The surface covered by this binder is a short helix and its flanking loops on a LysR family substrate-binding domain-containing protein from Mycobacteriaceae. There a valine, an alanine and a phenylalanine form a small hydrophobic patch bordered by acidic side chains. The structures and binding changes described here all came from computational prediction, with nothing measured at the bench.

Target sequence: MTSRSLTLGYVPGGTPAKWARVWAQRHPEVPLQLRVVAAADAPAAVREGTVDVALLRPPADTSGLAIIPLYDEATVIVAPTDHVLSAFDTITAADLDGEPMLLPLDDVIAWAGAPGNPVDHRPETTEEAIELVAAGIGALIVPQSLARLYHRKDLTYRPIADAPACPVALAFPEGPQTDLVEEFIGIVRGRKPGSSRGQDPPAQKRTAREKTIAKQAARAAAGKRASKTTPAKRGRR

Starting binder: SRHREEMERARRWFRNLDEFLRERGGRIRDVTPDTYRDILEAFIDWLRRRGRIEERELDDLRDFLDDYFR

Predicted complex (target, then binder):
């Protein structure tokens, strides 16, 4: 018996929980260490051995790496719940013409000719950009998993039907693999038909939007009638 | 296209609704499904008085706002 572990680096918004549960059932004596790694850092983390395997968001520098495509995420717009975009289940790139668009420095979207008018100030991170969306400074294009990760009740998101998808892949060092890496790859590949984590948000339904709007509308009612004392938009900038 | 026209129309209606509500100390995010029924007819009258809506558009406007504030 040896003291072994496997370290999986996953991008923010990644949901490795199903793989981790299968791993724990099959290899209860071998810990699976989960480590959040920024998408830009994930290739180097694998090459340098700080993680054994990692999720990537292609395109990425894959020198020295083996890559397994896993799934595509929808590309979505994030906007305040009172933005007109929230009145539609799905939008197009043309709907974003003239829209102030936040471009965080850690942006992972690879979209030539992406729509909207860039906001001059570029926040360092997507999370900071989300705060600016909530303040009404602009909208933000992200992979759906980041919209879910940074969910706020005053924000909503909608798929952009004609945007390029956001691929996710597994990376590990090229060449011979350890038995633990091969076991993990086997888990991931056995899950390929259901590789997206859970259901997509109901793009054709307004359930998530209705819940967000009900919360925003309750804050709105507080600001105009019932609350006289509870302004819904106290943090808005 | 039809989608683009719907979006342009929605943008005009949202701008007008925001103006109507701001005159009354409110914002779109403050409206609940319950309070919406209190303001809909006042908003339509406000649009009429300003010549910002034609009678043939009213069914579409009501449907749009009913869906949005559902």
């Amino acid at each position: 018996m040896t003291s072994r572990s496997l370290t999986l680096g996953y991008v923010p918004g990644g949901t490795p929980a199903k793989w981790a549960r299968v791993w724990a059932q099959r290899h209860p004596e071998v810990p699976l260490q989960l480590r959040v790694v920024a998408a830009a850092d994930a290739p180097a983390a694998v090459r340098e051995g700080t993680v054994d395997v990692a999720l990537l968001r292609p395109p990425a520098d894959t020198s020295g790496l083996a890559i397994i495509p896993l799934y595509d995420e929808a590309t979505v717009i994030v906007a305040p719940t009172d933005h007109v975009l929230s009145a539609f289940d799905t939008i197009t790139a043309a709907d974003l013409d003239g829209e102030p668009m936040l471009l965080p420095l850690d942006d992972v979207i690879a979209w030539a000719g992406a729509p909207g008018n860039p906001v001059d100030h570029r926040p360092e991170t997507t999370e900071e950009a989300i705060e600016l969306v909530a303040a009404g400074i602009g909208a933000l294009i992200v992979p759906q998993s980041l919209a879910r990760l940074y969910h706020r009740k005053d924000l909503t998101y909608r798929p952009i039907a004609d945007a390029p998808a956001c691929p996710v892949a597994l990376a590990f060092p090229e060449g011979p693999q350890t038995d633990l890496v091969e076991e993990f790859i086997g888990i991931v590949r056995g899950r390929k038909p259901g590789s997206s984590r859970g259901q997509d948000p109901p793009a054709q339904k307004r359930t998530a939007r209705e819940k967000t709007i009900a919360k925003q509308a309750a804050r709105a009612a507080a600001g105009k009638r019932a609350s006289k004392t509870t302004p819904a938009k106290r943090g808005r900038r | 296209s039809r989608h683009r026209e719907e979006m342009e129309r929605a943008r005009r209606w949202f701008r007008n609704l925001d103006e109507f509500l701001r005159e009354r100390g409110g914002r779109i995010r403050d409206v609940t499904p319950d309070t919406y029924r209190d303001i809909l007819e006042a908003f339509i009258d406000w649009l009429r008085r300003r010549g910002r809506i034609e009678e043939r558009e009213l069914d579409d406007l009501r449907d749009f706002l009913d869906d949005y504030f559902r």

The binder, a three-helix protein of 70 residues, met the patch with its first and third helices and the loop after the first. Residues numbered up to 70 below are the binder's, and all higher numbers are the target's. Each step was compared with the baseline, the best design up to that point.

The first step put glutamate in place of Arg29, a loop residue salt-bridged to the target's Asp82, and methionine in place of Thr35, which had no steady contact from the second helix. With these installed, the binder was predicted to be far inferior. It could no longer be docked with confidence. A carboxylate facing Asp82 probably turned attraction into repulsion, although the methionine was not tested separately.

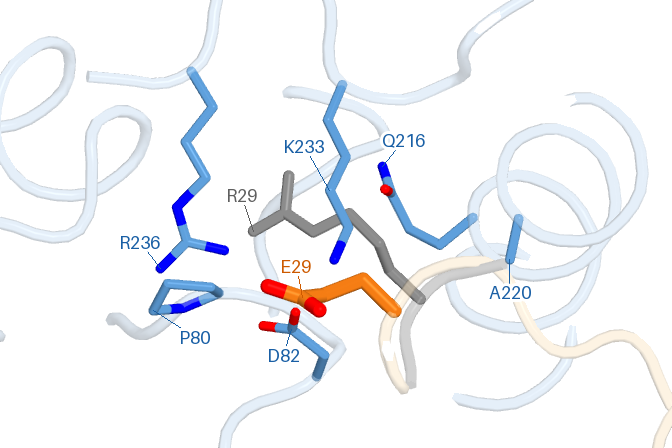
Glutamate (orange) in place of Arg29 (gray), laid onto the earlier pose, with target residues including Pro80 and Asp82 in blue. Here and below, any dashes link polar atoms that lie close in one sampled model; only those that persist from model to model count as bonds in the text.

Next came glutamate in place of Ile39, in the second helix, and asparagine in place of Asp67, in the third, neither of which had steadily touched the target. The mutant's predicted binding was enhanced, and it became the baseline. The pose shifted, with Asn67 grazing the target's Ala87 and Glu39 still out of contact. Removing a negative charge near an acidic surface may have helped, but so slight a contact explains little.

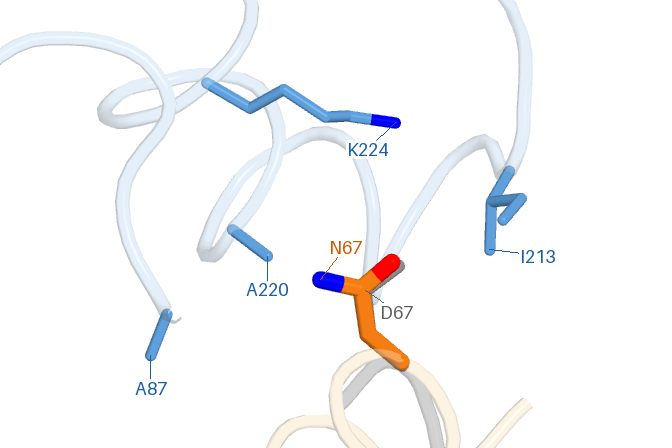
Asparagine in place of Asp67, with the old binder laid onto the new pose, near the target's Ala87.

Arginine then went in place of His3, a first-helix residue that lay against the target's Phe88 and hydrogen-bonded to Asp95. This made modelled binding stronger, and the mutation was kept. Arg3 still rested on Phe88, but now formed a salt bridge with Asp95 and a hydrogen bond to the Thr90 backbone, while a shift in pose brought the binder's Phe64 onto Phe88. The flat, charged guanidinium group seems suited to serving several partners at once.

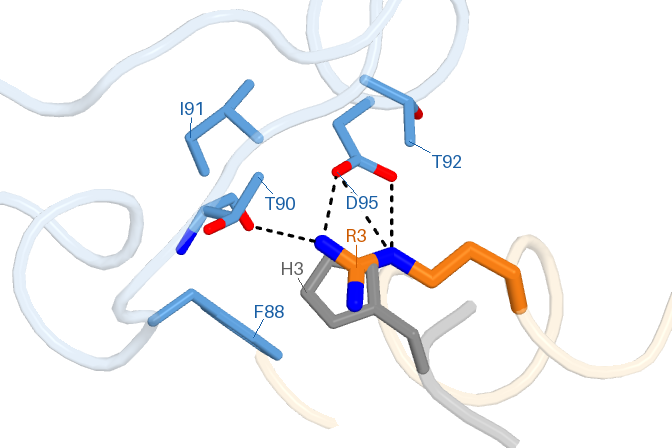
Arginine in place of His3, beside the target's Phe88, Thr90 and Asp95.

The fourth step tried isoleucine in place of Phe64, which reached from the third helix to the target's Ala87 and Phe88. Predicted affinity turned out about unchanged, so the baseline stood. Ile64 only brushed Ala87, but the binder resettled, adding contacts from Phe14 and Asn67 to Ala87 and from Tyr68 to Thr81. These may have offset the missing ring.

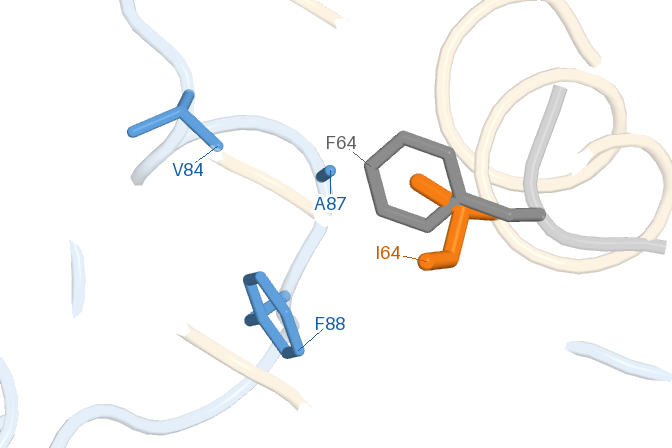
Isoleucine in place of Phe64, with the target's Val84, Ala87 and Phe88.

The binder was next given methionine in place of Phe14, which sat in the first helix against the target's His83 and Val84, and alanine in place of Pro33, a second-helix residue outside the interface. What followed in the prediction was impaired binding. Met14 held only Val84, and despite some new third-helix contacts, the shifted binder lost its loop packing on Asp82 and the bond from Tyr68 to Thr81. A flexible methionine may brace the pose less well than a ring, though losing the proline could also have loosened the loop.

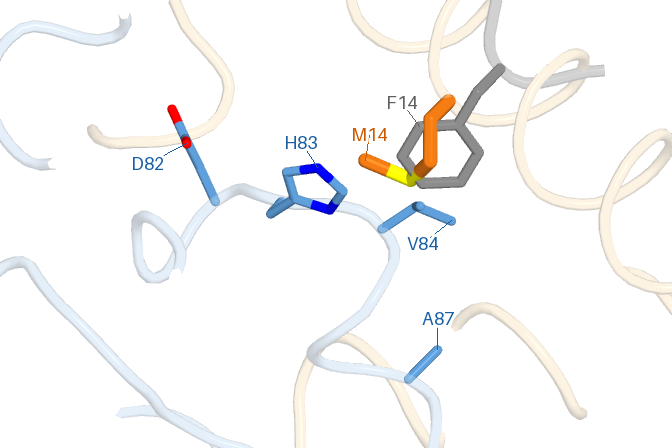
Methionine in place of Phe14, with the target's Asp82, His83, Val84 and Ala87.

Histidine was then tried in place of Tyr68, a third-helix residue that hydrogen-bonded to the target's Thr81 backbone and leaned on Ser86 and Ala87. With histidine installed, the modelled binder proved far inferior. His68 touched Asp82 and bonded to Ser86 instead, and Phe64 came off Phe88. The shorter, more polar ring apparently could not both reach Thr81 and cover Ala87.

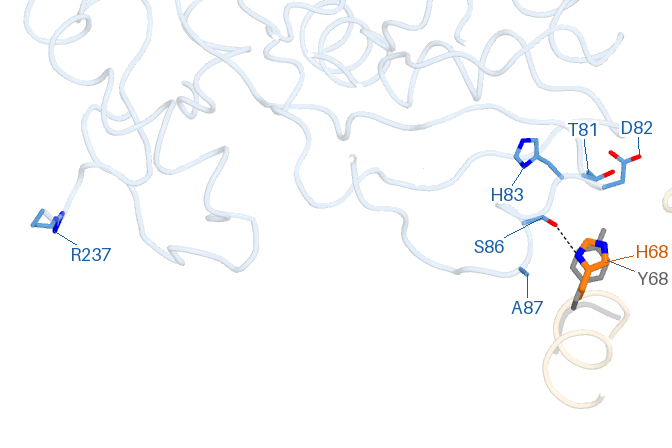
Histidine in place of Tyr68, near the target's Thr81, Asp82, Ser86 and Ala87.

The seventh step combined histidine in place of Tyr68 with leucine in place of Arg3, altering the partners of both Thr81 and Asp95 on the target. This mutant's computed binding was greatly diminished, and no reliable pose emerged. A leucine side chain offers neither charge nor hydrogen bonds, but its share is unclear because the histidine alone had been so costly.

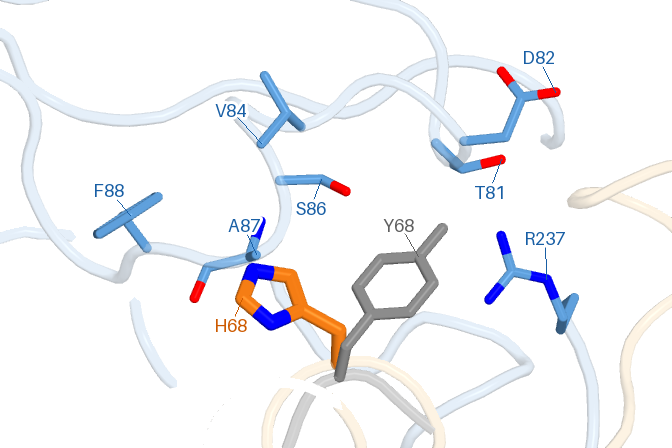
Histidine in place of Tyr68, laid onto the earlier pose by the target's Thr81, Ser86, Ala87 and Phe88.

Then came glutamate in place of Arg11 and isoleucine in place of Arg70. From the first helix, Arg11 had lain on the target's Val84, bonded to the Asp95 backbone and paired with Glu99, while the terminal Arg70 touched Lys233. The pair made predicted binding much weaker, leaving the binder's position uncertain. Repulsion between Glu11 and Glu99 is the likeliest cause, though neither mutation was tried alone.

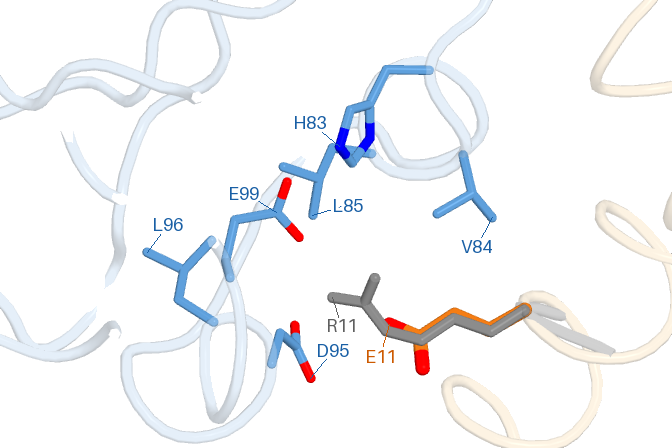
Glutamate in place of Arg11, laid onto the earlier pose by the target's Val84, Asp95 and Glu99.

The ninth step put glutamate in place of Arg49, in the second helix, and phenylalanine in place of Leu65, in the third, both without steady target contacts. Computed affinity turned out higher, and both mutations joined the baseline. Neither new side chain engaged the target, but the pose shifted and Phe14 gained a contact with Ala87. Altered packing among the binder's helices is conceivable, though the contacts do not establish a cause.

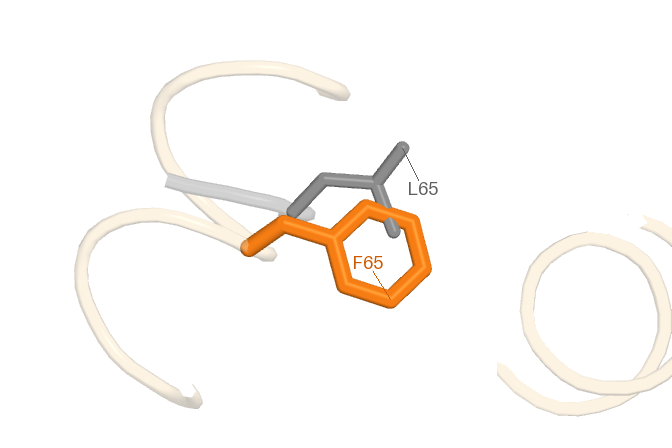
Phenylalanine in place of Leu65, with no target residue near enough to draw.

This baseline was changed by valine in place of Ala10, which met the target's Phe88 from the first helix, and tyrosine in place of Arg29, the partner of Asp82. What followed was a severe impairment of predicted binding, with no trustworthy placement. The branched valine may have crowded Phe88, and tyrosine cannot form the salt bridge, so either could be responsible.

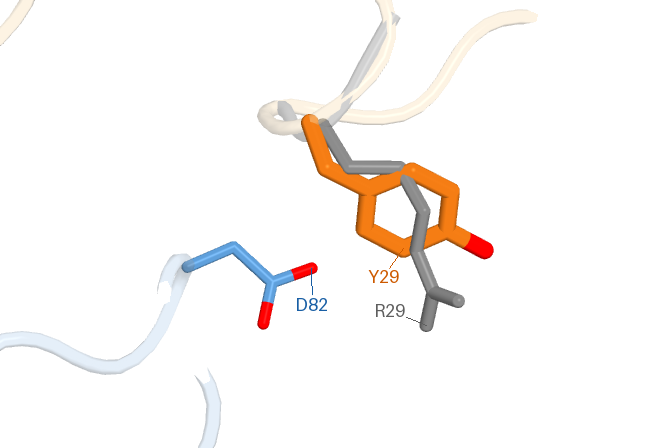
Tyrosine in place of Arg29, laid onto the earlier pose beside the target's Asp82.

Next, leucine went in place of Phe64, which covered the target's Ala87 and Phe88, and tryptophan in place of Tyr68, which spanned Thr81, Ser86 and Ala87. With both installed, the binder was expected to be far inferior. Yet in the shifted pose both positions kept their partners, and Trp68 even added Asp82 while retaining the bond to Thr81. The contacts leave this loss unexplained.

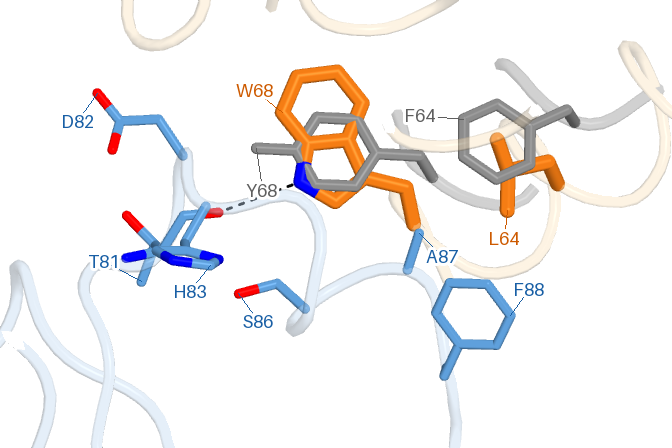
Tryptophan in place of Tyr68 and leucine in place of Phe64, with the target's Thr81, Asp82, Ala87 and Phe88.

The twelfth step put isoleucine in place of Phe14, by now against the target's His83, Val84 and Ala87, and leucine in place of Tyr68, the partner of Thr81. The mutant's modelled binding was sharply diminished. Ile14 kept only Val84, Leu68 merely skimmed the surface, and Phe64 left Phe88. The shifted binder gained contacts through Asn67 and Arg70, including a salt bridge from the latter to Asp89, but these apparently could not replace the two rings.

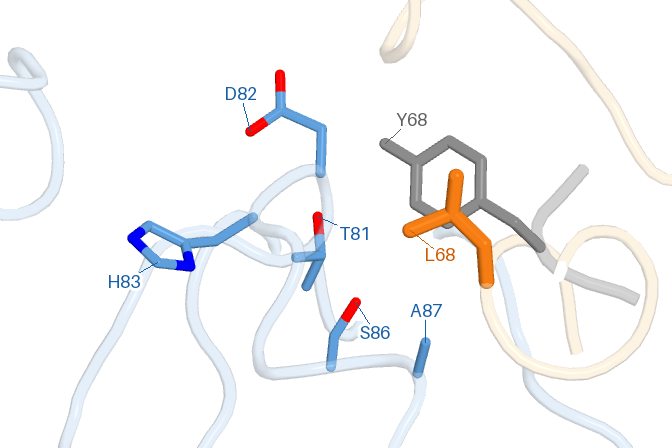
Leucine in place of Tyr68, with the target's Thr81, Asp82, His83, Ser86 and Ala87.

The same positions, facing the target's Val84 and Thr81, then received methionine in place of Phe14 and asparagine in place of Tyr68. This made computed binding much weaker, and no convincing complex formed. Asparagine can donate a hydrogen bond, but it probably lacked the reach, and both mutations gave up aromatic surface.

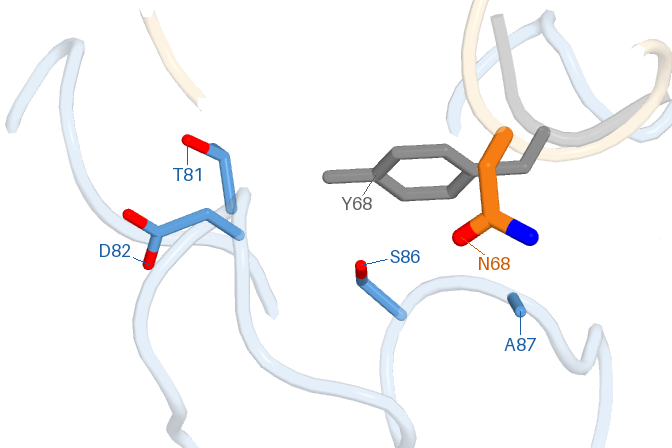
Asparagine in place of Tyr68, laid onto the earlier pose by the target's Thr81, Asp82, Ser86 and Ala87.

Valine was next put in place of Arg3, which held the target's Phe88, Thr90 and Asp95, along with tyrosine in place of Arg70, which had no steady partner in this baseline. Predicted affinity turned out far lower, and the binder could not be placed reliably. Suspicion falls mainly on the short, uncharged valine, since Arg70 had little contact to lose.

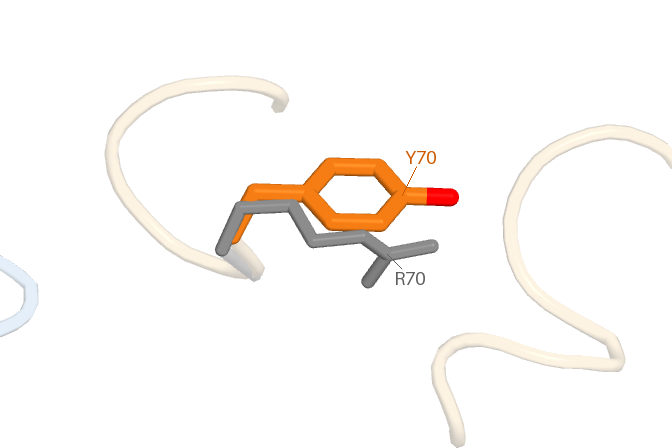
Tyrosine in place of Arg70, laid onto the earlier pose, with no target residue close enough to show.

In the fifteenth step the only mutation was tyrosine in place of Arg3, the salt-bridge partner of the target's Asp95. What followed was a large impairment of modelled binding, without a dependable pose. An aromatic ring might suit Phe88, but it seemingly could not substitute for arginine's charge and hydrogen-bonding geometry.

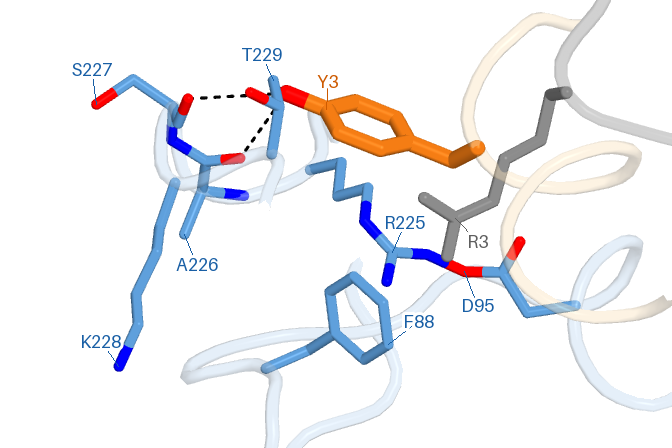
Tyrosine in place of Arg3, with target residues including Phe88 and Asp95.

Lysine was then tried in place of Arg3, opposite the target's Phe88, Thr90 and Asp95. With lysine installed, the binder was predicted to be inferior. Lys3 found no lasting contact, the binder's Glu6 left Phe88, and a shift in pose let the neighbouring Arg2 take up Phe88, Thr90 and Asp95. That exchange suggests the site prefers a guanidinium group to positive charge alone.

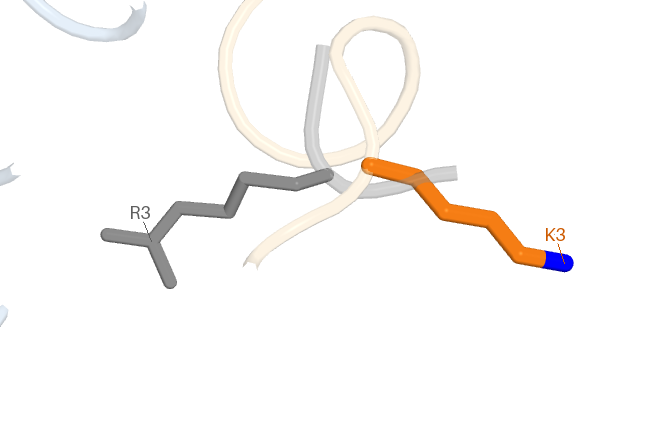
Lysine in place of Arg3, with the old binder laid onto the new pose and no target residue near enough to draw.

The seventeenth step put asparagine in place of Arg3 and leucine in place of Ala10, both of which touched the target's Phe88. The mutant's predicted binding was greatly diminished. Asn3 disengaged and Arg2 again stood in, this time salt-bridging Asp95. Leu10 stayed on Phe88, but Glu6 and Phe64 lost it, and Phe14 lost Ala87. The bulkier leucine may have wedged the surfaces apart, compounding the loss of Arg3.

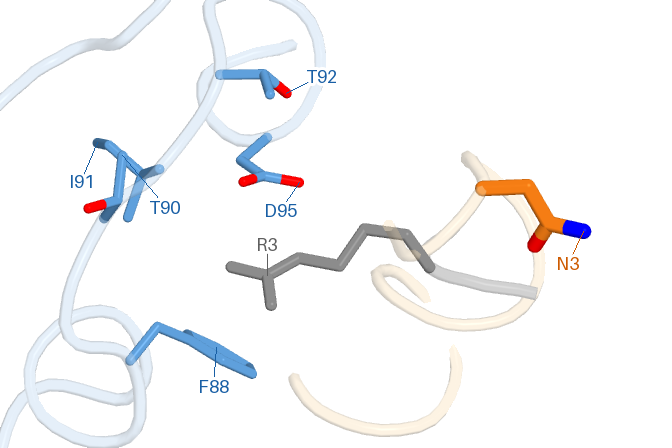
Asparagine in place of Arg3, with the target's Phe88, Thr90 and Asp95.

The best design overall was therefore the baseline from the ninth step, predicted to bind far better than the start and with a confidently modelled interface. It carried arginine in place of His3, glutamate in place of both Ile39 and Arg49, phenylalanine in place of Leu65 and asparagine in place of Asp67.

Final binder: SRRREEMERARRWFRNLDEFLRERGGRIRDVTPDTYRDELEAFIDWLRERGRIEERELDDLRDFFDNYFR

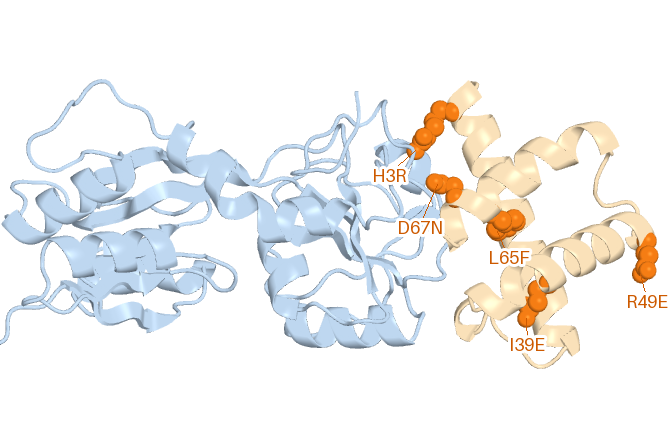
The whole final complex, with the target pale blue, the binder pale orange and the side chains that differ from the start as orange spheres.

Against this target, the predictions favored a binder that covers the hydrophobic patch and meets its acidic border with arginines. The clearest preferences, each isolated by a single mutation, were arginine at position 3, for the target's Phe88, Thr90 and Asp95, and tyrosine at 68, reaching the Thr81 backbone across Ser86 and Ala87. Paired mutations suggested keeping Arg11 for Glu99, Arg29 for Asp82, a phenylalanine at 14 over His83 and Val84, and a small residue at 10 against Phe88. Position 64 tolerated isoleucine, and mutations with little or no target contact sometimes helped for unclear reasons. The predictions argued against acidic side chains facing the target's carboxylates, against replacing the rings at 14 and 68, and against treating lysine as a stand-in for Arg3.